# Fitting a minibinder to a phosphoesterase surface

How does a small protein grip a surface where greasy and charged side chains sit side by side? The target, a phosphoesterase from a Bacillota bacterium, poses this problem across a helix, nearby strands and a loop. Covering its nonpolar groups can be favorable, but covering its charges strips away water that the binder may not replace.

Target sequence: MKVIMVSDSHGSFGVLQKIVAKETPFDLLIHLGDGIEEILRLKLMKDFNLDAVAGNNDPRDYFPDHLIMKFGAYRCFMTHGQLYEVDDGLDQLVAAAKREKAAIAFYGHTHEYSDQLYKGVRVINPGTICSYLNKCPSYLTIAIENRELLIKRVDLKEL

Starting binder sequence: MSKLERLKKEFEKSNKKYEKIEEDYKNGKYSKKKYEKLAKKEAKKIHKLIMKIMKEIYPEGINKQ

In silico complex, binder last:
Amino acid sequence: MKVIMVSDSHGSFGVLQKIVAKETPFDLLIHLGDGIEEILRLKLMKDFNLDAVAGNNDPRDYFPDHLIMKFGAYRCFMTHGQLYEVDDGLDQLVAAAKREKAAIAFYGHTHEYSDQLYKGVRVINPGTICSYLNKCPSYLTIAIENRELLIKRVDLKEL
Amino acid sequence: MSKLERLKKEFEKSNKKYEKIEEDYKNGKYSKKKYEKLAKKEAKKIHKLIMKIMKEIYPEGINKQ
Repeated sequence: MKVIMVSDSHGSFGVLQKIVAKETPFDLLIHLGDGIEEILRLKLMKDFNLDAVAGNNDPRDYFPDHLIMKFGAYRCFMTHGQLYEVDDGLDQLVAAAKREKAAIAFYGHTHEYSDQLYKGVRVINPGTICSYLNKCPSYLTIAIENRELLIKRVDLKEL
Repeated sequence: MSKLERLKKEFEKSNKKYEKIEEDYKNGKYSKKKYEKLAKKEAKKIHKLIMKIMKEIYPEGINKQ
């Protein structure tokens, strides 16, 4: 199973087109918020499986604040992060992930790639794909084989 | 023709028009101000069409489909 995880696209439709073209075939794209409209536009042009969470700039009518998914052996918590004040630290995010019994938490909002173990939870941010917001834009590929995950950062400058 | 099919055709037309506006700007056919007005108008149409189509296909949201 191959999953693509992007966040904080902030109008970067052309970048989303390049990511989908490069990573096809894949089983699921997950958008962690702030730019849901442009990924919806792309899904309507090229049908692929999409899950998303609402960021602070997204309409909340159609998108949940978080997702719980099992990737291989790992229960994962996914959110944009603004509701857990991730600008001020990871305590609220990790508390929410632990409440959901998640071993891994994915978040966005800060526009910076991160992958760290914090209070027993692996906490990962794919970064932003928007070059205006970060000089090192990136996204994630997640390969799930048997019960194991391989999570890779893809640096958009090297594409 | 169903409502969904009509909306999808309108969406395709608007996307093509938007791409043409961008290409014409790259080729020097518009001032920056003219480009921004044309692109903004078409982007508003595309936004409305996306929302109408999404409500038709996914009335409870995309994650539940």

Every structure and outcome here comes from computation, not measurement. The binder has two helices followed by a loop. Each design makes one substitution in the template, meaning the best design so far, and is compared with it.

## The first helix

Design 1. Binder Phe11, in the first helix, rests against target Arg41, Leu44 and Met45. What does Phe11Ser do?

Prediction: The modelled interaction gets weaker, and the template is kept. No reliable bound arrangement emerges, so new contacts cannot be described. Serine is probably too small and polar to cover the patch beneath the ring.

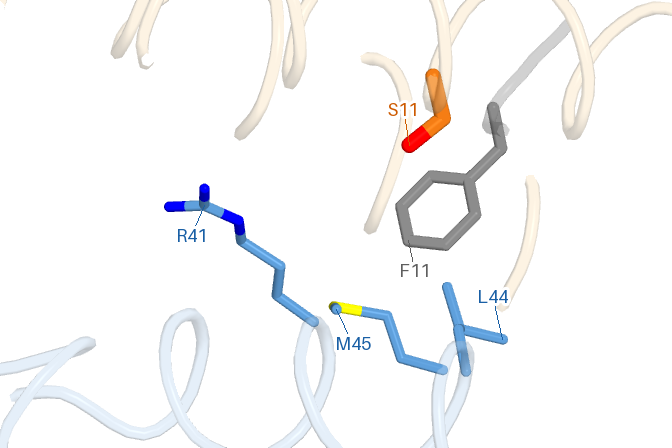
Phe11Ser beside target Arg41, Leu44 and Met45, with the old side chain in gray, the new one in orange and target residues in blue. Only one of the repeated predictions is pictured each time, with dashes for its possible hydrogen bonds; the text goes by what most predictions agree on, which may be fewer bonds.

Design 2. Phe11Glu puts a negative charge where the same ring meets target Arg41, Leu44 and Met45. How does it fare?

Prediction: This design is also predicted to bind more weakly and is set aside. Its placement on the target is uncertain. Glutamate could in principle pair with arginine, but that possibility apparently does not make up for a broad nonpolar face.

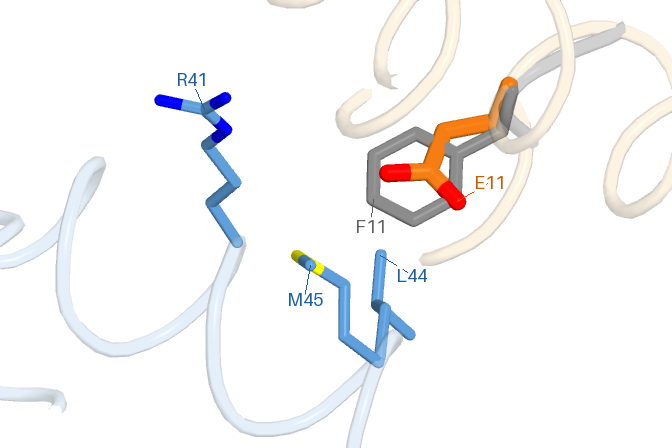
Phe11Glu, laid onto the template's pose, with target Arg41, Leu44 and Met45.

Design 3. Farther along the helix, binder Tyr18 only grazes target Arg41. What follows from Tyr18His?

Prediction: Modelled binding is about the same, so tyrosine stays. Histidine also just brushes Arg41, while binder Ile46 gains contact with that arginine. Position 18 seems too peripheral for the change of ring to matter.

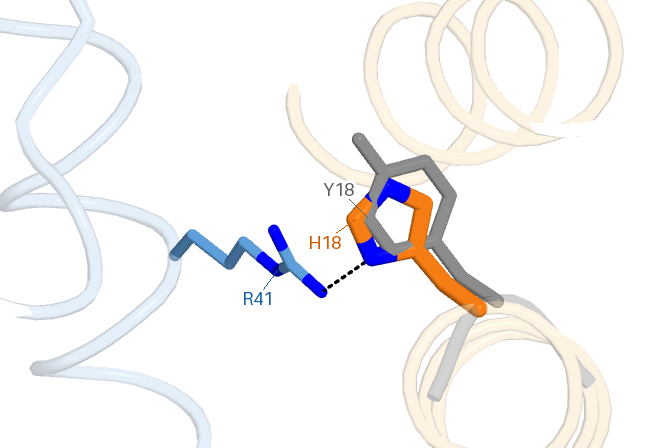
Tyr18His near target Arg41.

## The loop and the rim of the interface

Design 4. In the binder's loop, Ile62 lies against target Lys43, Leu50 and Phe63. What is the effect of Ile62Phe?

Prediction: The design is predicted to bind more tightly and becomes the template. Phe62 contacts target Leu50, Asp51, Tyr62 and Phe63, and its backbone hydrogen-bonds to that of target Tyr62. Binder Tyr58 loses contact with target Lys43, and binder Asn63 with target Leu67. The ring plausibly fills the space between the target's strand and loop well enough to outweigh those losses.

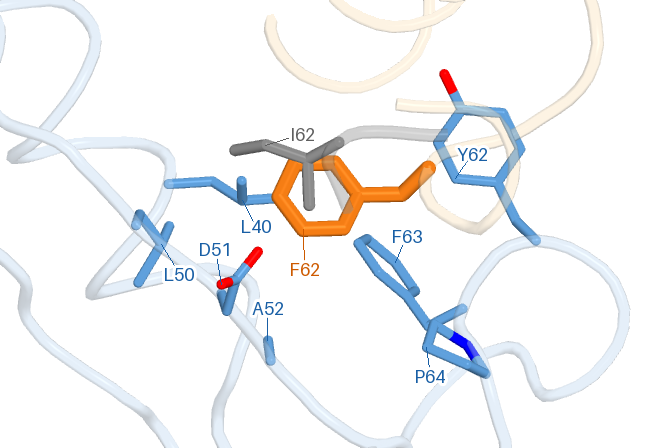
Ile62Phe among target Leu40, Leu50, Asp51, Ala52, Tyr62, Phe63 and Pro64.

Design 5. Next door, binder Gly61 makes only glancing contact with target Tyr62. What happens with Gly61Trp?

Prediction: The modelled interaction gets much weaker, and glycine is retained. The binder has no dependable position on the target. Glycine allows backbone angles that other residues resist, so tryptophan may distort the loop, or it may simply lack room.

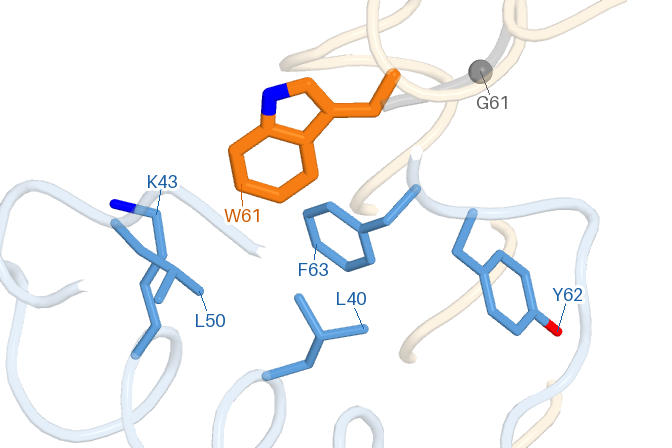
Gly61Trp with target Leu40, Lys43, Leu50, Tyr62 and Phe63.

Design 6. Back at the rim, binder Tyr18 skims target Arg41. Does removing its hydroxyl through Tyr18Phe matter?

Prediction: Computed binding hardly moves, and the template stands. Phenylalanine keeps the marginal contact, while binder Lys55 comes away from target Tyr62. As with histidine, the result suggests that the choice of ring here counts for little.

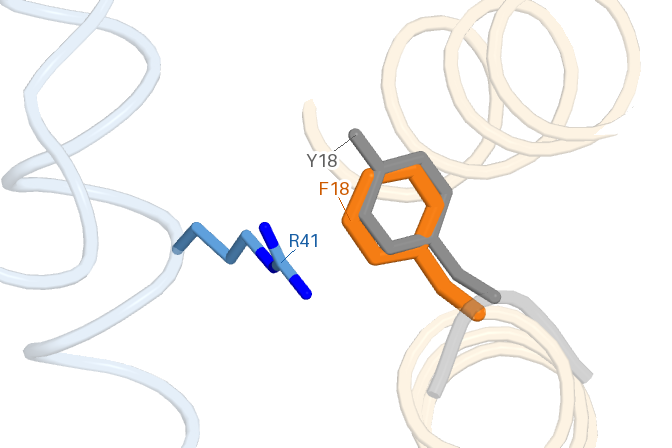
Tyr18Phe near target Arg41.

Design 7. Binder Tyr58, in the loop, hydrogen-bonds through its backbone to target Tyr62. What does Tyr58Phe change?

Prediction: The modelled interaction is essentially unchanged, so Tyr58 remains. The hydrogen bond persists, and binder Phe62 adds contact with target Ala52. A bond made by the backbone does not need this residue's hydroxyl, which probably explains the tolerance.

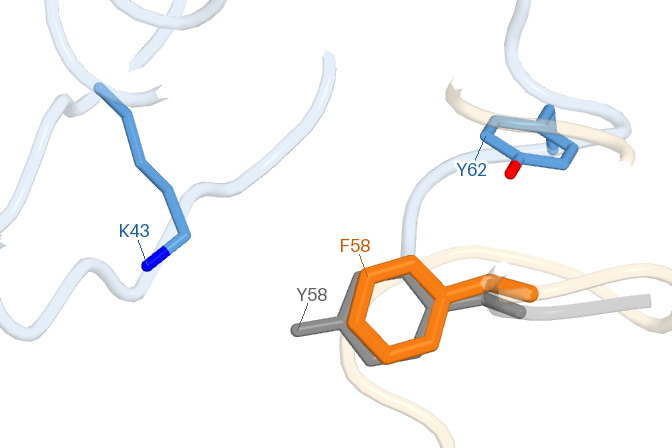
Tyr58Phe with target Lys43 and Tyr62.

## The two helices

Design 8. Binder Lys55, in the second helix, leans on target Tyr62. How does Lys55Tyr compare?

Prediction: The modelled interaction gets stronger, and Tyr55 joins Phe62 in the template. The new ring still touches target Tyr62. Binder Asn63 gains a hydrogen bond to the backbone of target Leu50 and leaves target Pro64. A rigid aromatic side chain may partner the target's tyrosine better than flexible, charged lysine does.

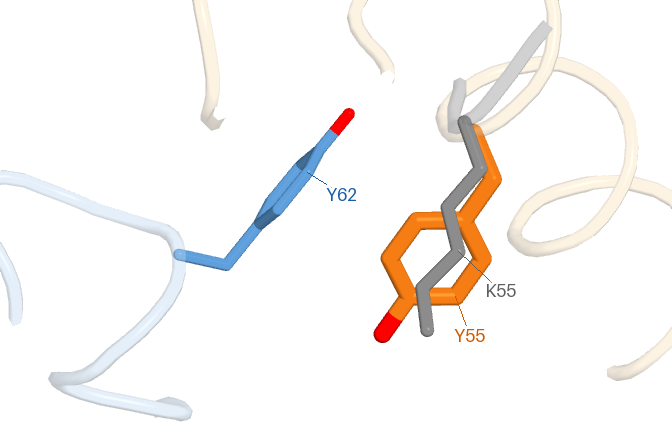
Lys55Tyr beside target Tyr62.

Design 9. On the same helix, binder Ile53 sits against target Leu44. What comes of Ile53Glu?

Prediction: The design is predicted to bind far more weakly and is dropped. No trustworthy complex is obtained. A likely cause is that the carboxylate would have to shed water beside a leucine that offers neither charge nor hydrogen bonds from its side chain.

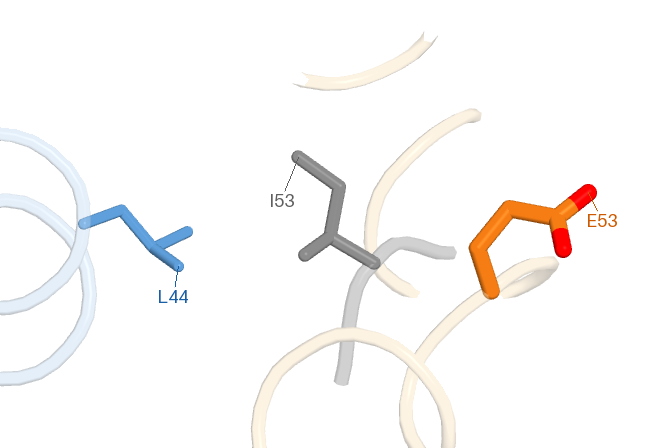
Ile53Glu, laid onto the template's pose, with target Leu44.

Design 10. Binder Ile46, earlier in the second helix, contacts target Arg41. What does Ile46Trp bring?

Prediction: The modelled interaction gets much weaker, so isoleucine stays. Tryptophan still lies against Arg41, and the contacts do not explain the drop. Its bulk may be hard to accommodate here.

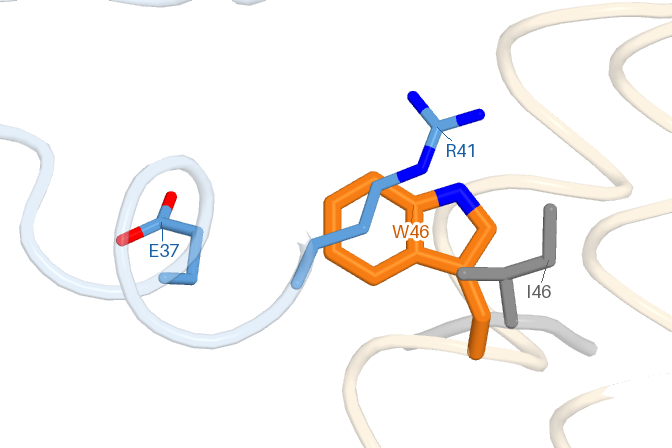
Ile46Trp with target Glu37 and Arg41.

Design 11. Ile53Val trims one carbon from a binder side chain that meets target Leu44. What is the result?

Prediction: The design is expected to bind about as well as the template, which keeps Ile53. Valine still reaches Leu44. Taken with the glutamate result, this suggests that nonpolar character matters more here than exact size.

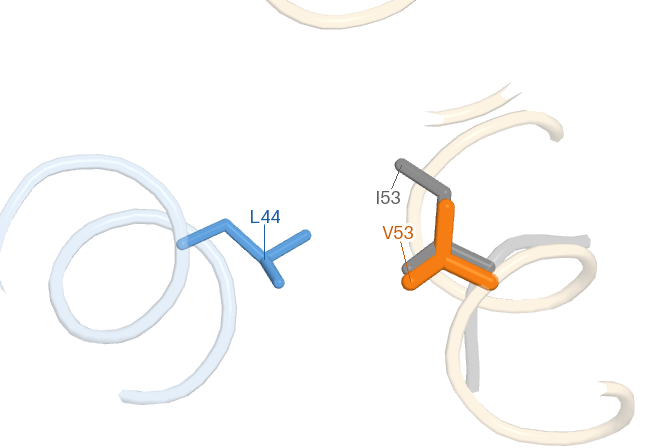
Ile53Val beside target Leu44.

Design 12. Binder Lys13, in the first helix, has no lasting contact with the target. What does the charge reversal Lys13Glu do?

Prediction: Modelled binding stays about level, and the substitution is not adopted. Glutamate finds no consistent partner either, so both side chains probably face water.

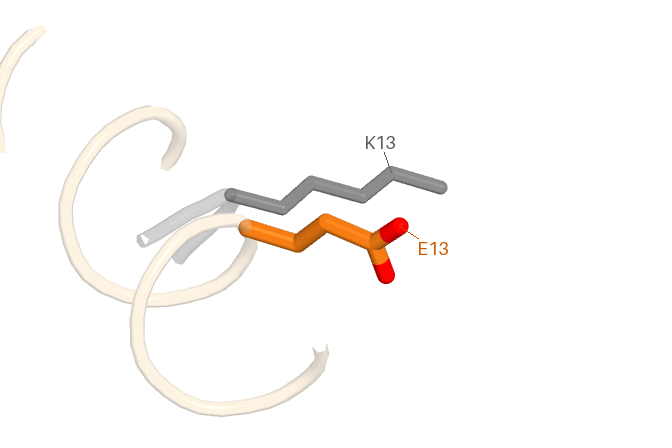
Lys13Glu, with no target residue close enough to be drawn.

## Aromatic positions in the loop and first helix

Design 13. Binder Phe62 now touches target Leu40, Leu50, Asp51, Tyr62 and Phe63, with a backbone hydrogen bond to that tyrosine. How does Phe62Met fare?

Prediction: Much weaker binding is predicted, and Phe62 is kept. Methionine preserves the backbone bond and contacts target Lys43, Leu50, Tyr62 and Phe63, but misses Leu40 and Asp51. Binder Met54 also loses target Leu44. Binder Asn63 gains contact with target Asp51 and Pro64, and binder Lys64 bonds to the backbone of target Asp61, yet these additions apparently cannot replace the fit of a flat ring.

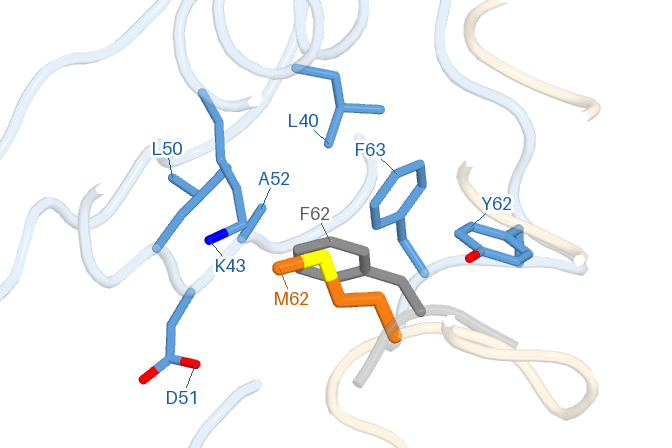
Phe62Met among target Leu40, Lys43, Leu50, Asp51, Ala52, Tyr62 and Phe63.

Design 14. Binder Phe11 spans target Arg41, Leu44 and Met45. What happens with Phe11Leu, which keeps the position nonpolar?

Prediction: The modelled interaction gets far weaker, leaving the template as it is. Leucine reaches only Leu44. Binder Phe62 also loses target Leu40, and binder Asn63 its bond to the backbone of target Leu50. Since serine, glutamate and leucine all fall short, the ring's breadth seems to matter beyond its greasiness.

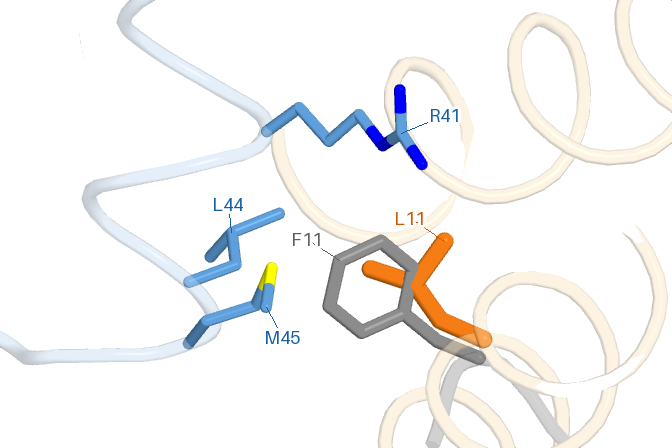
Phe11Leu with target Arg41, Leu44 and Met45.

Design 15. Phe62Tyr adds a hydroxyl to the binder ring lodged among target Leu40, Leu50, Asp51, Tyr62 and Phe63. What is its effect?

Prediction: The design is predicted to bind more weakly and is not carried forward. The new tyrosine hydrogen-bonds to the backbone of target Leu50 and keeps the backbone bond to target Tyr62, but loses Leu40 and Asp51. Binder Asn63 gains contact with target Pro64 while giving up its bonds to target Leu50 and Asp51. Satisfying the hydroxyl may shift the ring and displace its neighbor.

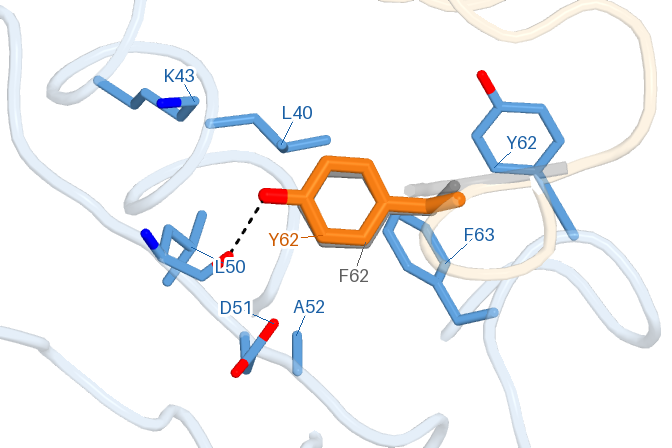
Binder Phe62Tyr among target Leu40, Lys43, Leu50, Asp51, Ala52, Tyr62 and Phe63.

## Along the target's helix

Design 16. Binder Met54, in the second helix, touches target Leu40, Leu44 and Tyr62, and its backbone hydrogen-bonds to that tyrosine. What does Met54Ile do?

Prediction: The modelled interaction gets weaker, so methionine remains. Isoleucine keeps Leu40, Tyr62 and the hydrogen bond but no longer reaches Leu44. A branched side chain may fit this space less well than a slender, flexible one.

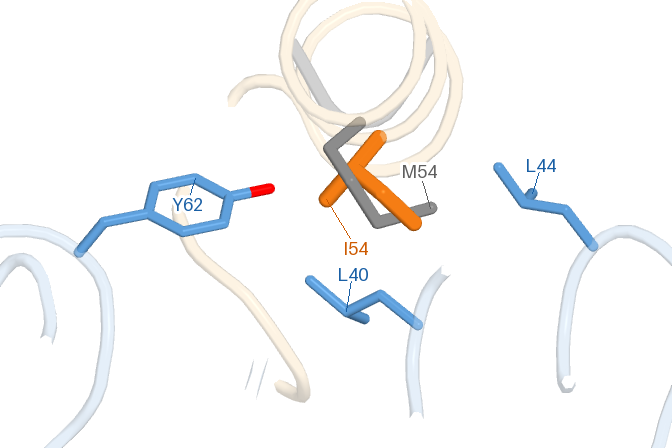
Met54Ile with target Leu40, Leu44 and Tyr62.

Design 17. Binder Glu19, in the first helix, lightly brushes target Met45. What follows from Glu19Val?

Prediction: There is little change in computed binding, and Glu19 stays. Valine makes no persistent target contact, probably because it lies too far from the methionine to use its nonpolar surface.

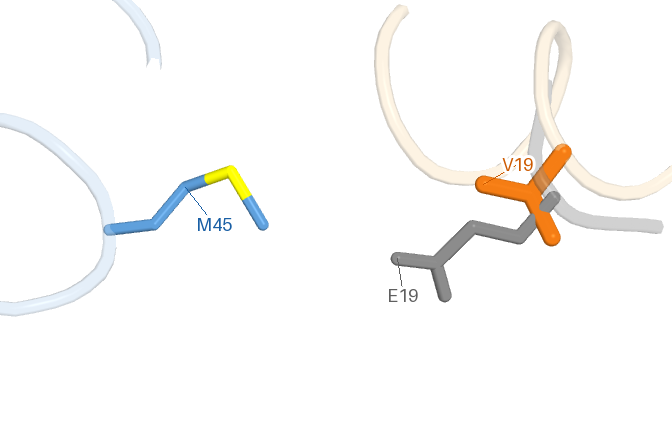
Glu19Val near target Met45.

Design 18. Met54Leu alters the binder residue that bridges target Leu40, Leu44 and Tyr62. How does it compare with the template?

Prediction: It is predicted to bind much more weakly and is discarded. Leucine retains Leu40, Tyr62 and the backbone bond but misses Leu44. Binder Ile50 loses target Leu40, binder Asn63 trades its bond to target Leu50 for contact with target Pro64, and binder Lys64 bonds to the backbone of target Asp61. Branching again seems a poor fit, here perhaps disturbing the neighbors too.

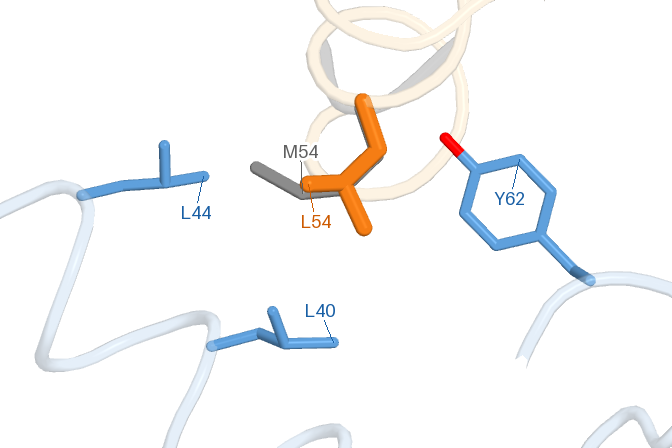
Met54Leu with target Leu40, Leu44 and Tyr62.

Design 19. Binder Ile50, in the second helix, presses against target Leu40, Arg41 and Leu44. What happens with the smaller, more polar side chain of Ile50Thr?

Prediction: The modelled interaction gets stronger, and Thr50 enters the template. Threonine keeps the same partners. Binder Met51 gains contact with target Phe63, while binder Asn63 settles against target Asp51 and bonds to the backbone of target Ala52 instead of Leu50. Binder His47 loses its hydrogen bond to target Glu37, and binder Met54 its contact with target Leu44. The smaller residue may let the binder reseat itself, though these mixed changes do not establish a cause.

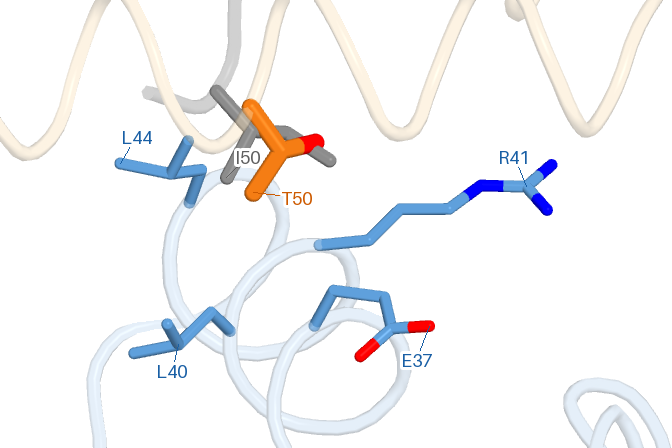
Ile50Thr with target Glu37, Leu40, Arg41 and Leu44.

## The whole interface

Design 19 is the best overall. It carries Ile50Thr, Lys55Tyr and Ile62Phe, is predicted to bind far more tightly than the starting binder, and has a confidently modelled interface.

Final binder sequence: MSKLERLKKEFEKSNKKYEKIEEDYKNGKYSKKKYEKLAKKEAKKIHKLTMKIMYEIYPEGFNKQ

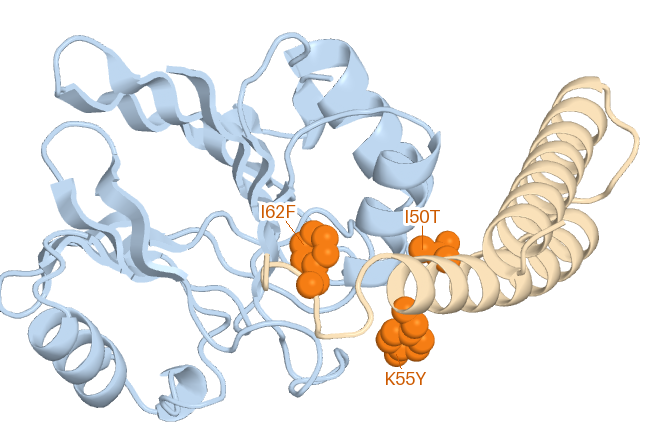
The final complex, with the target in pale blue, the binder in pale orange and the side chains that differ from the start as orange spheres.

The predictions favor a binder with two phenylalanine anchors. Phe11 covers Arg41, Leu44 and Met45 on the target's helix, while Phe62 fits among target Leu40, Leu50, Tyr62 and Phe63 and pairs its backbone with the target's loop. On the binder's second helix, they favor threonine over isoleucine at 50, a nonpolar isoleucine or valine at 53, unbranched methionine at 54 and tyrosine over lysine at 55. Methionine's advantage probably lies in its overall shape, since the best design does without its contact with target Leu44.

The predictions argue against replacing either anchor, even with a similar residue, and against tryptophan at binder positions 46 or 61, a negative charge at 53, or branching at 54. The substitutions tried at 13, 18, 19 and 58 make little computed difference. Across this site, the fit of the side chains appears to count for more than any single added hydrogen bond.